Side-chain variants of a minibinder against TusB

The target is TusB, a sulfurtransferase complex subunit from Candidatus Lokiarchaeota. The site considered here is largely helical, with some strand and loop, and mixes hydrophobic side chains with charged ones, mostly acidic.

Target sequence, possibly one domain of the protein: MVVQMEKIKKLVYLFGFSTRKSTSINNLYNIVKEQTKDANITVVLIHDGVIGTPKKGVMPTSLNLLLNLPIAVFAMTPDLLARGIDPDSVDTRIRCIEYDVLVDILAQTPKIASWM

Starting design, a 78-residue minibinder: SKKEIYKEMKKQLKIFLRYIEKLTKLRDKKQYIVDNSSSSKAVKSADHEIEILNKLAKDSFESRLERFSKLLKKYLNQ

The two are predicted to dock like this:
Amino acid sequence: MVVQMEKIKKLVYLFGFSTRKSTSINNLYNIVKEQTKDANITVVLIHDGVIGTPKKGVMPTSLNLLLNLPIAVFAMTPDLLARGIDPDSVDTRIRCIEYDVLVDILAQTPKIASWM
Amino acid sequence: SKKEIYKEMKKQLKIFLRYIEKLTKLRDKKQYIVDNSSSSKAVKSADHEIEILNKLAKDSFESRLERFSKLLKKYLNQ
């Protein structure tokens, strides 16, 4: 059953815990998995949350599961560069962004949650 | 101008996120004590400091979100 008529809200998660520490990213996945049934979910990976995003290497299981949900996932380019991660190495399901795009994302969303 | 408001929004967001990162790193140091100390007193003290840092982060986020919303209204009304 498709419940598209019930998708009436937008949520943005700012996620700053390392995805290598599976507890936090797994908790986010489980919550978002249920919320995407009736909300448009965006996740922005910030700070240590950009760790584990390269396509070459072992991506954390819960991050991979999150990326398979019908959601938008972004990673902050300044945080990637600060940690020596080339934005071009990041999994193609993740869009690398600067602060201008982050401002636009936050401006379009009435509900913002932080996981940092 | 609209361009100036947009620049201010980016500046405030950058400053805020750098501040939150510093609070988070300090919280991580206290969490290390919780995870690795055999002293019940040291663990209880570190847990209390984590609670304070979490509240500071939450309060700072809420305060900055209000300021961001005011700038956003100005931006959209240009």
């Amino acid at each position: 059953m498709v419940v598209q008529m019930e998708k009436i809200k937008k949520l943005v998660y700012l996620f700053g815990f390392s995805t290598r520490k599976s507890t936090s990213i797994n908790n986010l996945y489980n919550i978002v998995k249920e919320q995407t049934k009736d909300a448009n979910i965006t996740v922005v990976l910030i700070h240590d949350g950009v760790i584990g995003t390269p396509k070459k290497g072992v991506m954390p299981t819960s991050l991979n599961l999150l990326l398979n949900l019908p959601i938008a996932v972004f990673a902050m380019t300044p945080d990637l560069l600060a940690r020596g991660i080339d934005p071009d190495s990041v999994d193609t399901r993740i869009r690398c962004i600067e602060y201008d795009v982050l401002v636009d994302i936050l401006a379009q969303t009435p509900k913002i949650a932080s996981w940092m | 101008s609209k361009k100036e408001i947009y620049k201010e929004m980016k500046k405030q967001l950058k400053i805020f996120l750098r501040y939150i990162e510093k609070l988070t790193k300090l919280r991580d140091k206290k969490q290390y004590i919780v995870d690795n100390s055999s002293s019940s007193k040291a663990v209880k003290s570190a847990d209390h400091e984590i609670e304070i840092l979490n509240k500071l982060a939450k309060d700072s986020f809420e305060s900055r979100l209000e300021r961001f919303s005011k700038l956003l209204k100005k931006y959209l009304n240009q």

Nothing here is measured in a lab: the structures are predicted, and each outcome is a computed judgment of the interface. The starting design, which cannot be placed reliably on the target, is the first running best. Each variant is made from the running best and compared with it, and every mutation is in the binder.

1. Thr24 sits in the binder's first helix, with no contacts we can trust. Is the Thr24→Asn variant predicted to be a stronger binder? No, it is modelled as a weaker one, and Thr stays. Its placement is also uncertain, so contacts cannot tell us why, though Asn's poor fit to helices may contribute.

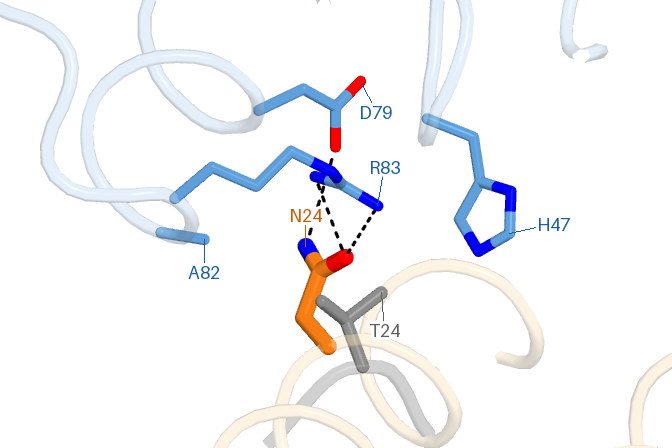
Thr24→Asn near target His47, Asp79, Ala82 and Arg83, with the old binder laid onto the new pose, the old side chain gray, the new one orange and target residues blue. In every panel, a dashed line is a polar contact in that particular model; some don't hold up in repeat predictions, and the text doesn't count them.

2. Binder Arg27, a turn further along, likewise has no dependable partners. Is it correct to say that the Arg27→Lys variant outperforms the running best in predicted binding? Incorrect; it underperforms and is set aside. The positive charge is preserved, but without a credible arrangement of the two proteins the loss goes unexplained.

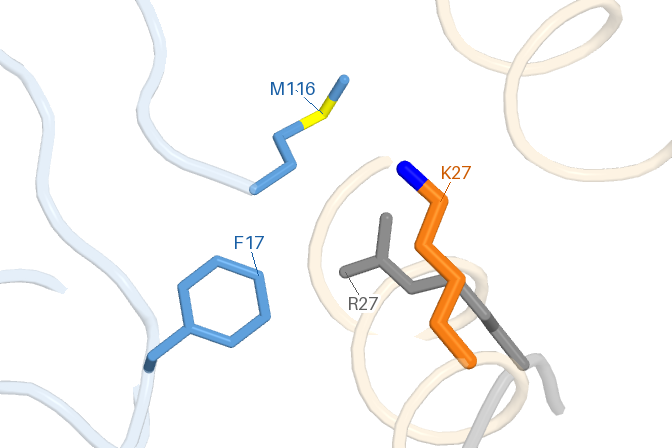
Arg27→Lys, with target Phe17 and Met116.

3. Binder Lys10 lies earlier in the same helix, its contacts equally uncertain. How does Lys10→Ile look for binding? Very promising: predicted binding improves greatly, and this becomes the running best. The binder now takes a definite position, with Ile10 against target Asp100 and Val103. A compact hydrocarbon probably suits the nonpolar Val103 better than a flexible, charged chain does, and so helps anchor the helix.

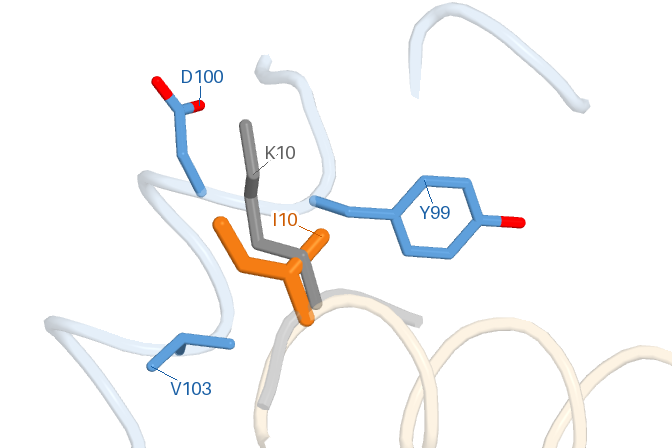
Lys10→Ile, with target Tyr99, Asp100 and Val103.

4. Arg64, in the binder's second helix, makes no lasting contact with the target. Is Arg64→Phe expected to increase affinity? No; a large decrease is expected, and the mutation is not kept. The ring only grazes target Leu106, and the binder shifts. Its Glu21 loses a salt bridge to target Arg83, and its Phe61 leaves target Met116. In this sequence, accommodating the ring seems to cost more than it returns.

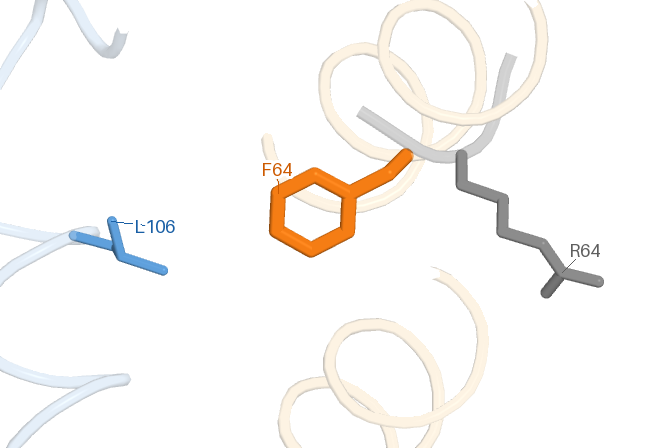
Arg64→Phe, with target Leu106.

5. In the running best, binder Thr24 just brushes target Met116. Is the Thr24→Leu variant a stronger binder? No, it is predicted to bind about as well, so Thr remains. Leu rests more fully against Met116, but that extra nonpolar contact apparently adds little.

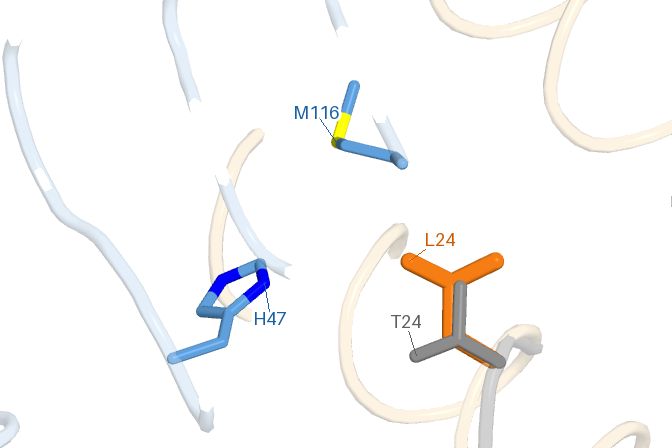
Thr24→Leu, with target His47 and Met116.

6. Binder Ile10 lies against target Asp100 and Val103. Is it correct to say that the Ile10→Leu variant outperforms the running best? Incorrect; its predicted binding is far poorer, and Ile stays. Leu touches the same residues plus target Tyr99, and binder Lys25 gains a salt bridge to target Asp48, so the contacts do not explain the drop. Shape may matter here, since Ile branches nearer the backbone than its isomer Leu.

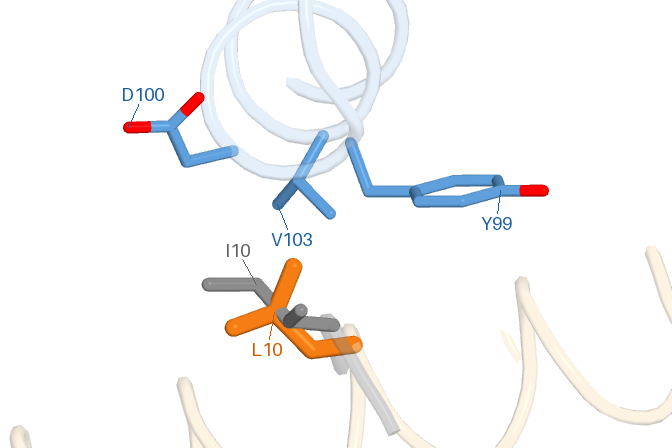
Ile10→Leu, with target Tyr99, Asp100 and Val103.

7. Binder Arg27 now donates a hydrogen bond to the backbone of target Met116. How does Arg27→Lys look in this setting? Unremarkable, with predicted binding about unchanged, and Arg is retained. Lys finds no regular partner, the binder moves, and its Leu13 parts from target Tyr99. This suggests that the hydrogen bond is dispensable.

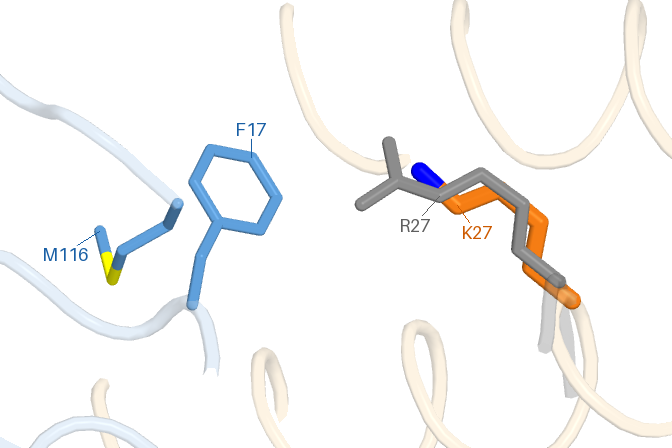
Arg27→Lys, shown beside target Phe17 and Met116.

8. Leu72, late in the binder's second helix, rests on target Ala107. Is Leu72→Val expected to increase affinity? Yes, an increase is expected, and Val72 joins Ile10 in the running best. Val keeps the Ala107 contact, while binder Phe68 now reaches target Val103. The shorter side chain plausibly lets the helix settle more snugly.

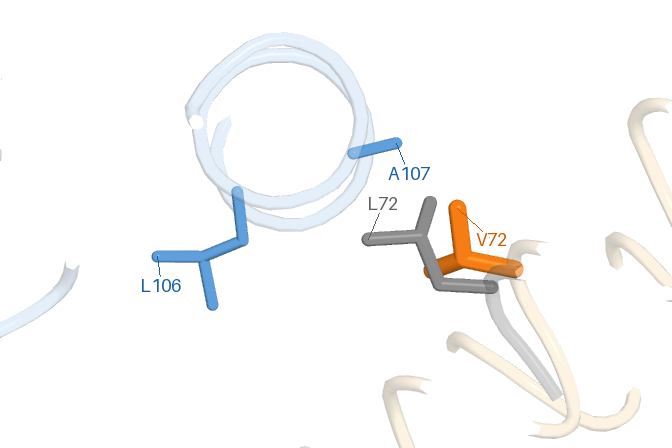
Leu72→Val, with target Leu106 and Ala107.

9. Glu21, in the binder's first helix, touches target His47 and forms a salt bridge with target Arg83, but also lies near the like charge of target Asp79. Is the Glu21→Gln variant a stronger binder? No, it is predicted to be much weaker, so Glu stays. Neutral Gln keeps the His47 contact but gives up the salt bridge. Binder Ile20 also leaves His47, and binder Arg27 loses its hydrogen bond. Pairing with Arg83 appears to outweigh any repulsion from Asp79.

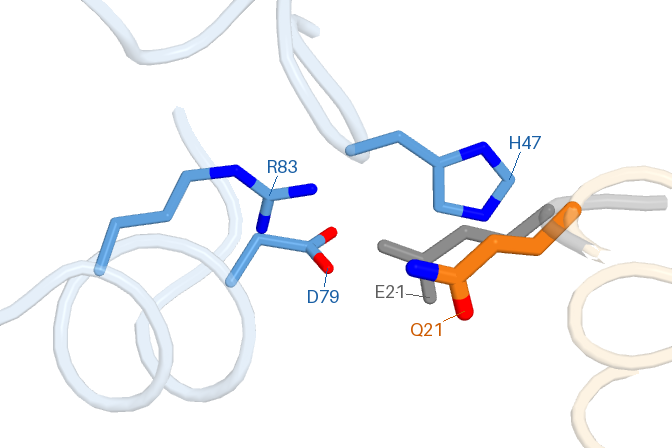
Glu21→Gln, with target His47, Asp79 and Arg83.

10. Binder Arg27 currently lies against target Phe17 while bonding to the backbone of target Met116. Is it correct to say that the Arg27→Glu variant outperforms the running best? Incorrect; it underperforms in the prediction and is dropped. Glu scarcely reaches Phe17 and loses the bond, while packing rearranges along the helix, with binder Leu17 replacing Leu13 on target Tyr99. Since Lys gives up the same bond harmlessly in variant 7, the likelier cause is a negative charge facing an already acidic site.

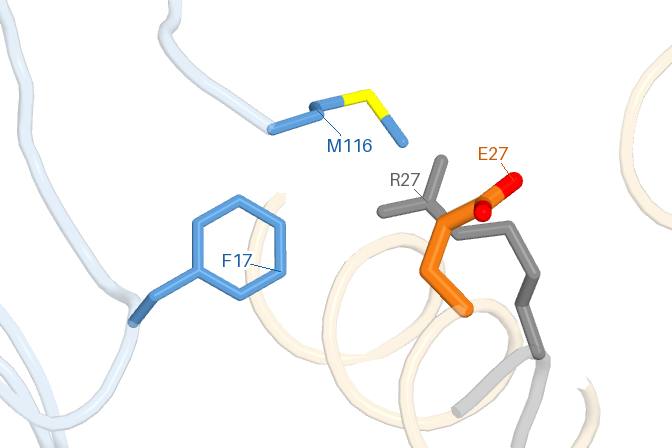
Arg27→Glu, with target Phe17 and Met116 and the old binder laid onto the new pose.

11. Leu13, in the binder's first helix, nestles among target Tyr99, Leu102, Val103 and Leu106. How does Leu13→Met look for binding? Neutral, with little change predicted, so Leu remains. Met meets the same residues, although binder Phe61 loses touch with target Leu14. This patch seems to accept either of these similarly sized hydrophobic side chains.

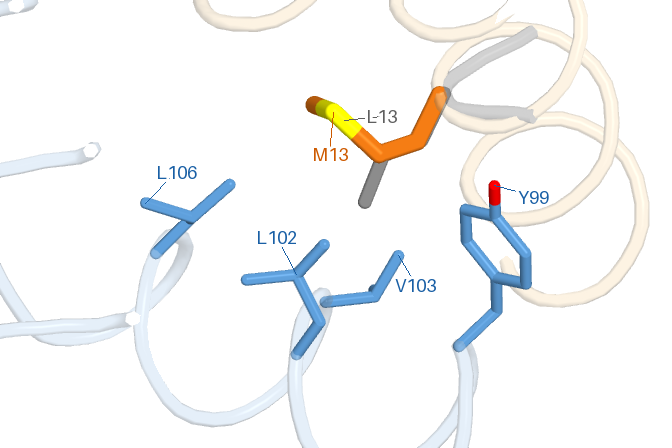
Leu13→Met, with target Tyr99, Leu102, Val103 and Leu106.

12. Asp28, in the binder's first helix, sits close to another negative charge, target Asp48. Is Asp28→Leu expected to increase affinity? No; a decrease is expected, and Asp stays. The repulsion disappears, and both Leu28 and binder Thr24 meet target Phe17. However, binder Ile20, Phe61 and Leu65 come away from target His47, Leu14 and Ile112, respectively. The local gain probably comes at the expense of the wider fit.

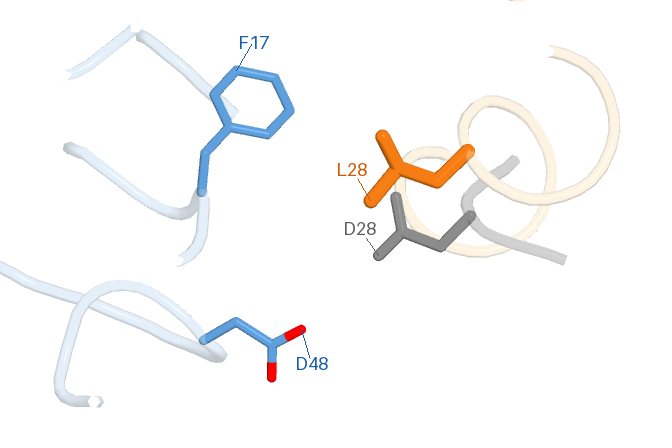
Asp28→Leu, with target Phe17 and Asp48.

13. Binder Arg64 still lacks a stable partner, on a helix that now carries Val72. Is the Arg64→Phe variant a stronger binder here? Yes, it is predicted to be stronger, and it becomes the running best. The ring settles on target Leu106. Binder Phe16 takes over from Phe61 on target Met116, and binder Leu17 gains contact with target His47 and Tyr99. Only Val72 separates this sequence from variant 4, so the smaller residue may let the helix sit where the ring can fit.

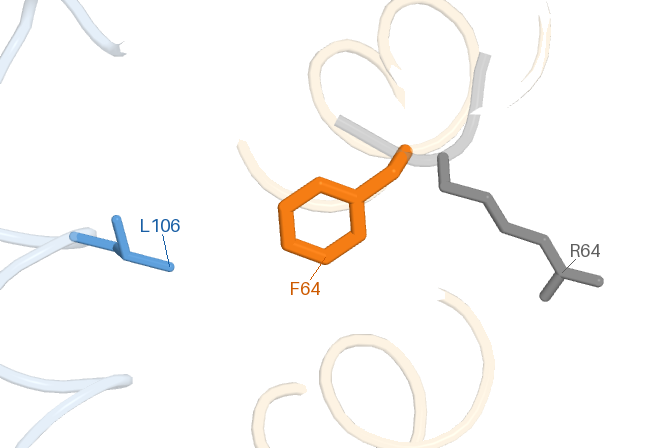
Arg64→Phe, shown beside target Leu106.

14. Binder Val72 contacts target Ala107. Is it correct to say that the Val72→Thr variant outperforms the running best? Incorrect; predicted performance is on par, and Val is kept. Thr makes the same contact and has nearly Val's shape, with a hydroxyl replacing one methyl. Taken with Leu, this suggests that a small, branched shape matters more here than strict hydrophobicity.

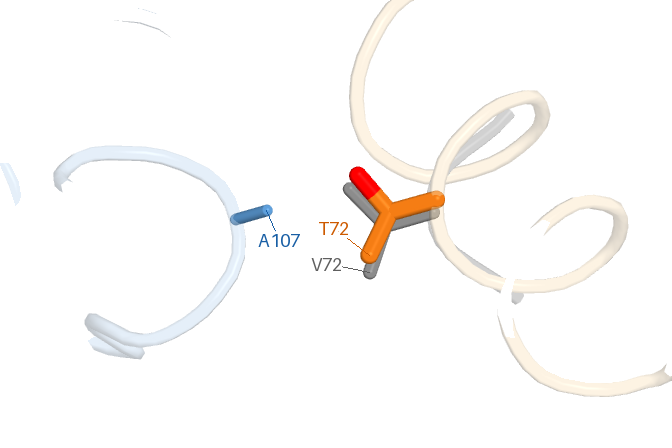
Val72→Thr, with target Ala107.

15. Phe16, in the binder's first helix, leans on target Met116. How does Phe16→Tyr look for binding? Poor; predicted binding deteriorates sharply, and Phe stays. The binder adopts a different pose, in which Tyr16 hydrogen-bonds to target Asp79 and lies against both it and target Tyr99. The added hydroxyl may be ill suited to the nonpolar spot by Met116, favoring a polar partner at the cost of the original arrangement.

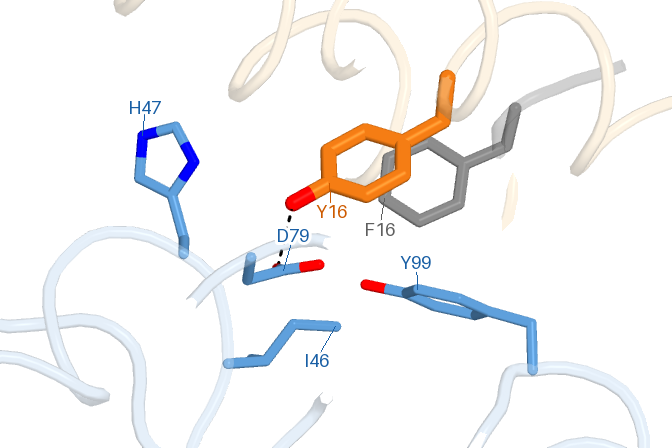
Phe16→Tyr, with target Ile46, His47, Asp79 and Tyr99 and the old binder laid onto the new pose.

16. Tyr6, early in the binder's first helix, lies across target Asp100, Val103 and Asp104, hydrogen-bonding to Asp104 and the backbone of Asp100. Is Tyr6→Arg expected to increase affinity? No; essentially no change is expected, and Tyr remains. Arg keeps the backbone bond and forms a salt bridge with Asp104, but the tyrosine's packing is gone and binder Phe64 leaves target Leu106. The gain and losses seem to cancel.

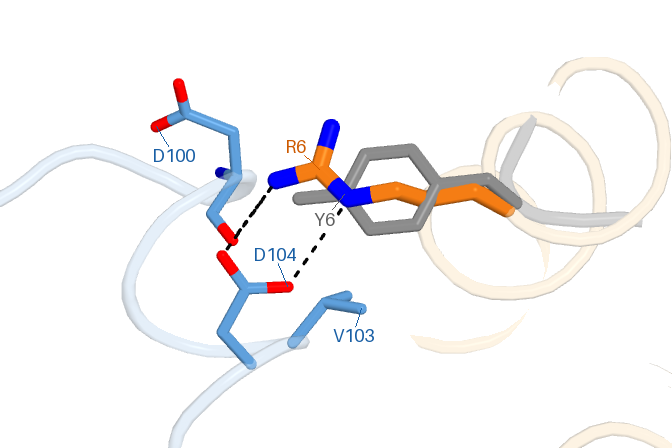
Tyr6→Arg, with target Asp100, Val103 and Asp104.

The best design overall is variant 13, carrying Lys10→Ile, Leu72→Val and Arg64→Phe. It ranks far above the start in predicted binding, and its interface is modelled with confidence.

Final sequence: SKKEIYKEMIKQLKIFLRYIEKLTKLRDKKQYIVDNSSSSKAVKSADHEIEILNKLAKDSFESFLERFSKLVKKYLNQ

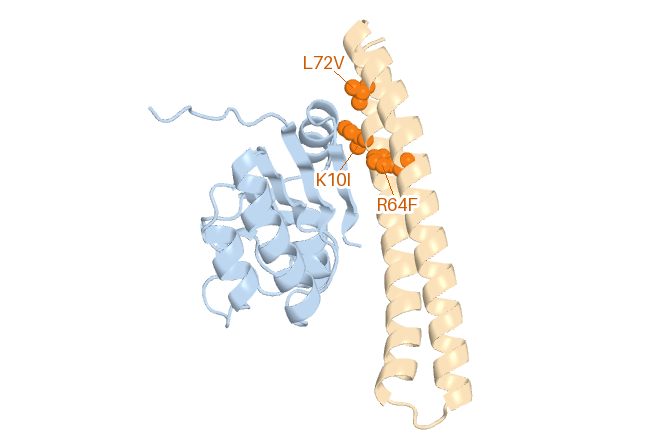
The final complex, with the target pale blue, the binder pale orange and the side chains that differ from the start as orange spheres.

What, then, does this target want from a binder? The predictions favor hydrophobic cover for the target helix that bears Val103, Leu106 and Ala107. In the binder, that means Ile at position 10, Leu or Met at 13, a small branched Val or Thr at 72, and Phe at 64, which helps once Val72 is present. Binder Met9 and Phe68 add to this cover, and binder Phe61 and Leu65 lie on the target strand at Ile112, though none of these is varied.

Along the rest of the binder's first helix, the predictions favor Tyr or Arg at 6 to bond with target Asp104, Phe at 16 against target Met116, Glu at 21 to pair with target Arg83, and a positive side chain at 27, where Arg is the safer choice. They disfavor Leu at 10, Tyr at 16, Gln at 21, Glu at 27, Leu at 28 and, in the starting design, Asn at 24. A new contact can come with a poorer fit elsewhere, so each mutation is best judged across the whole modelled interface.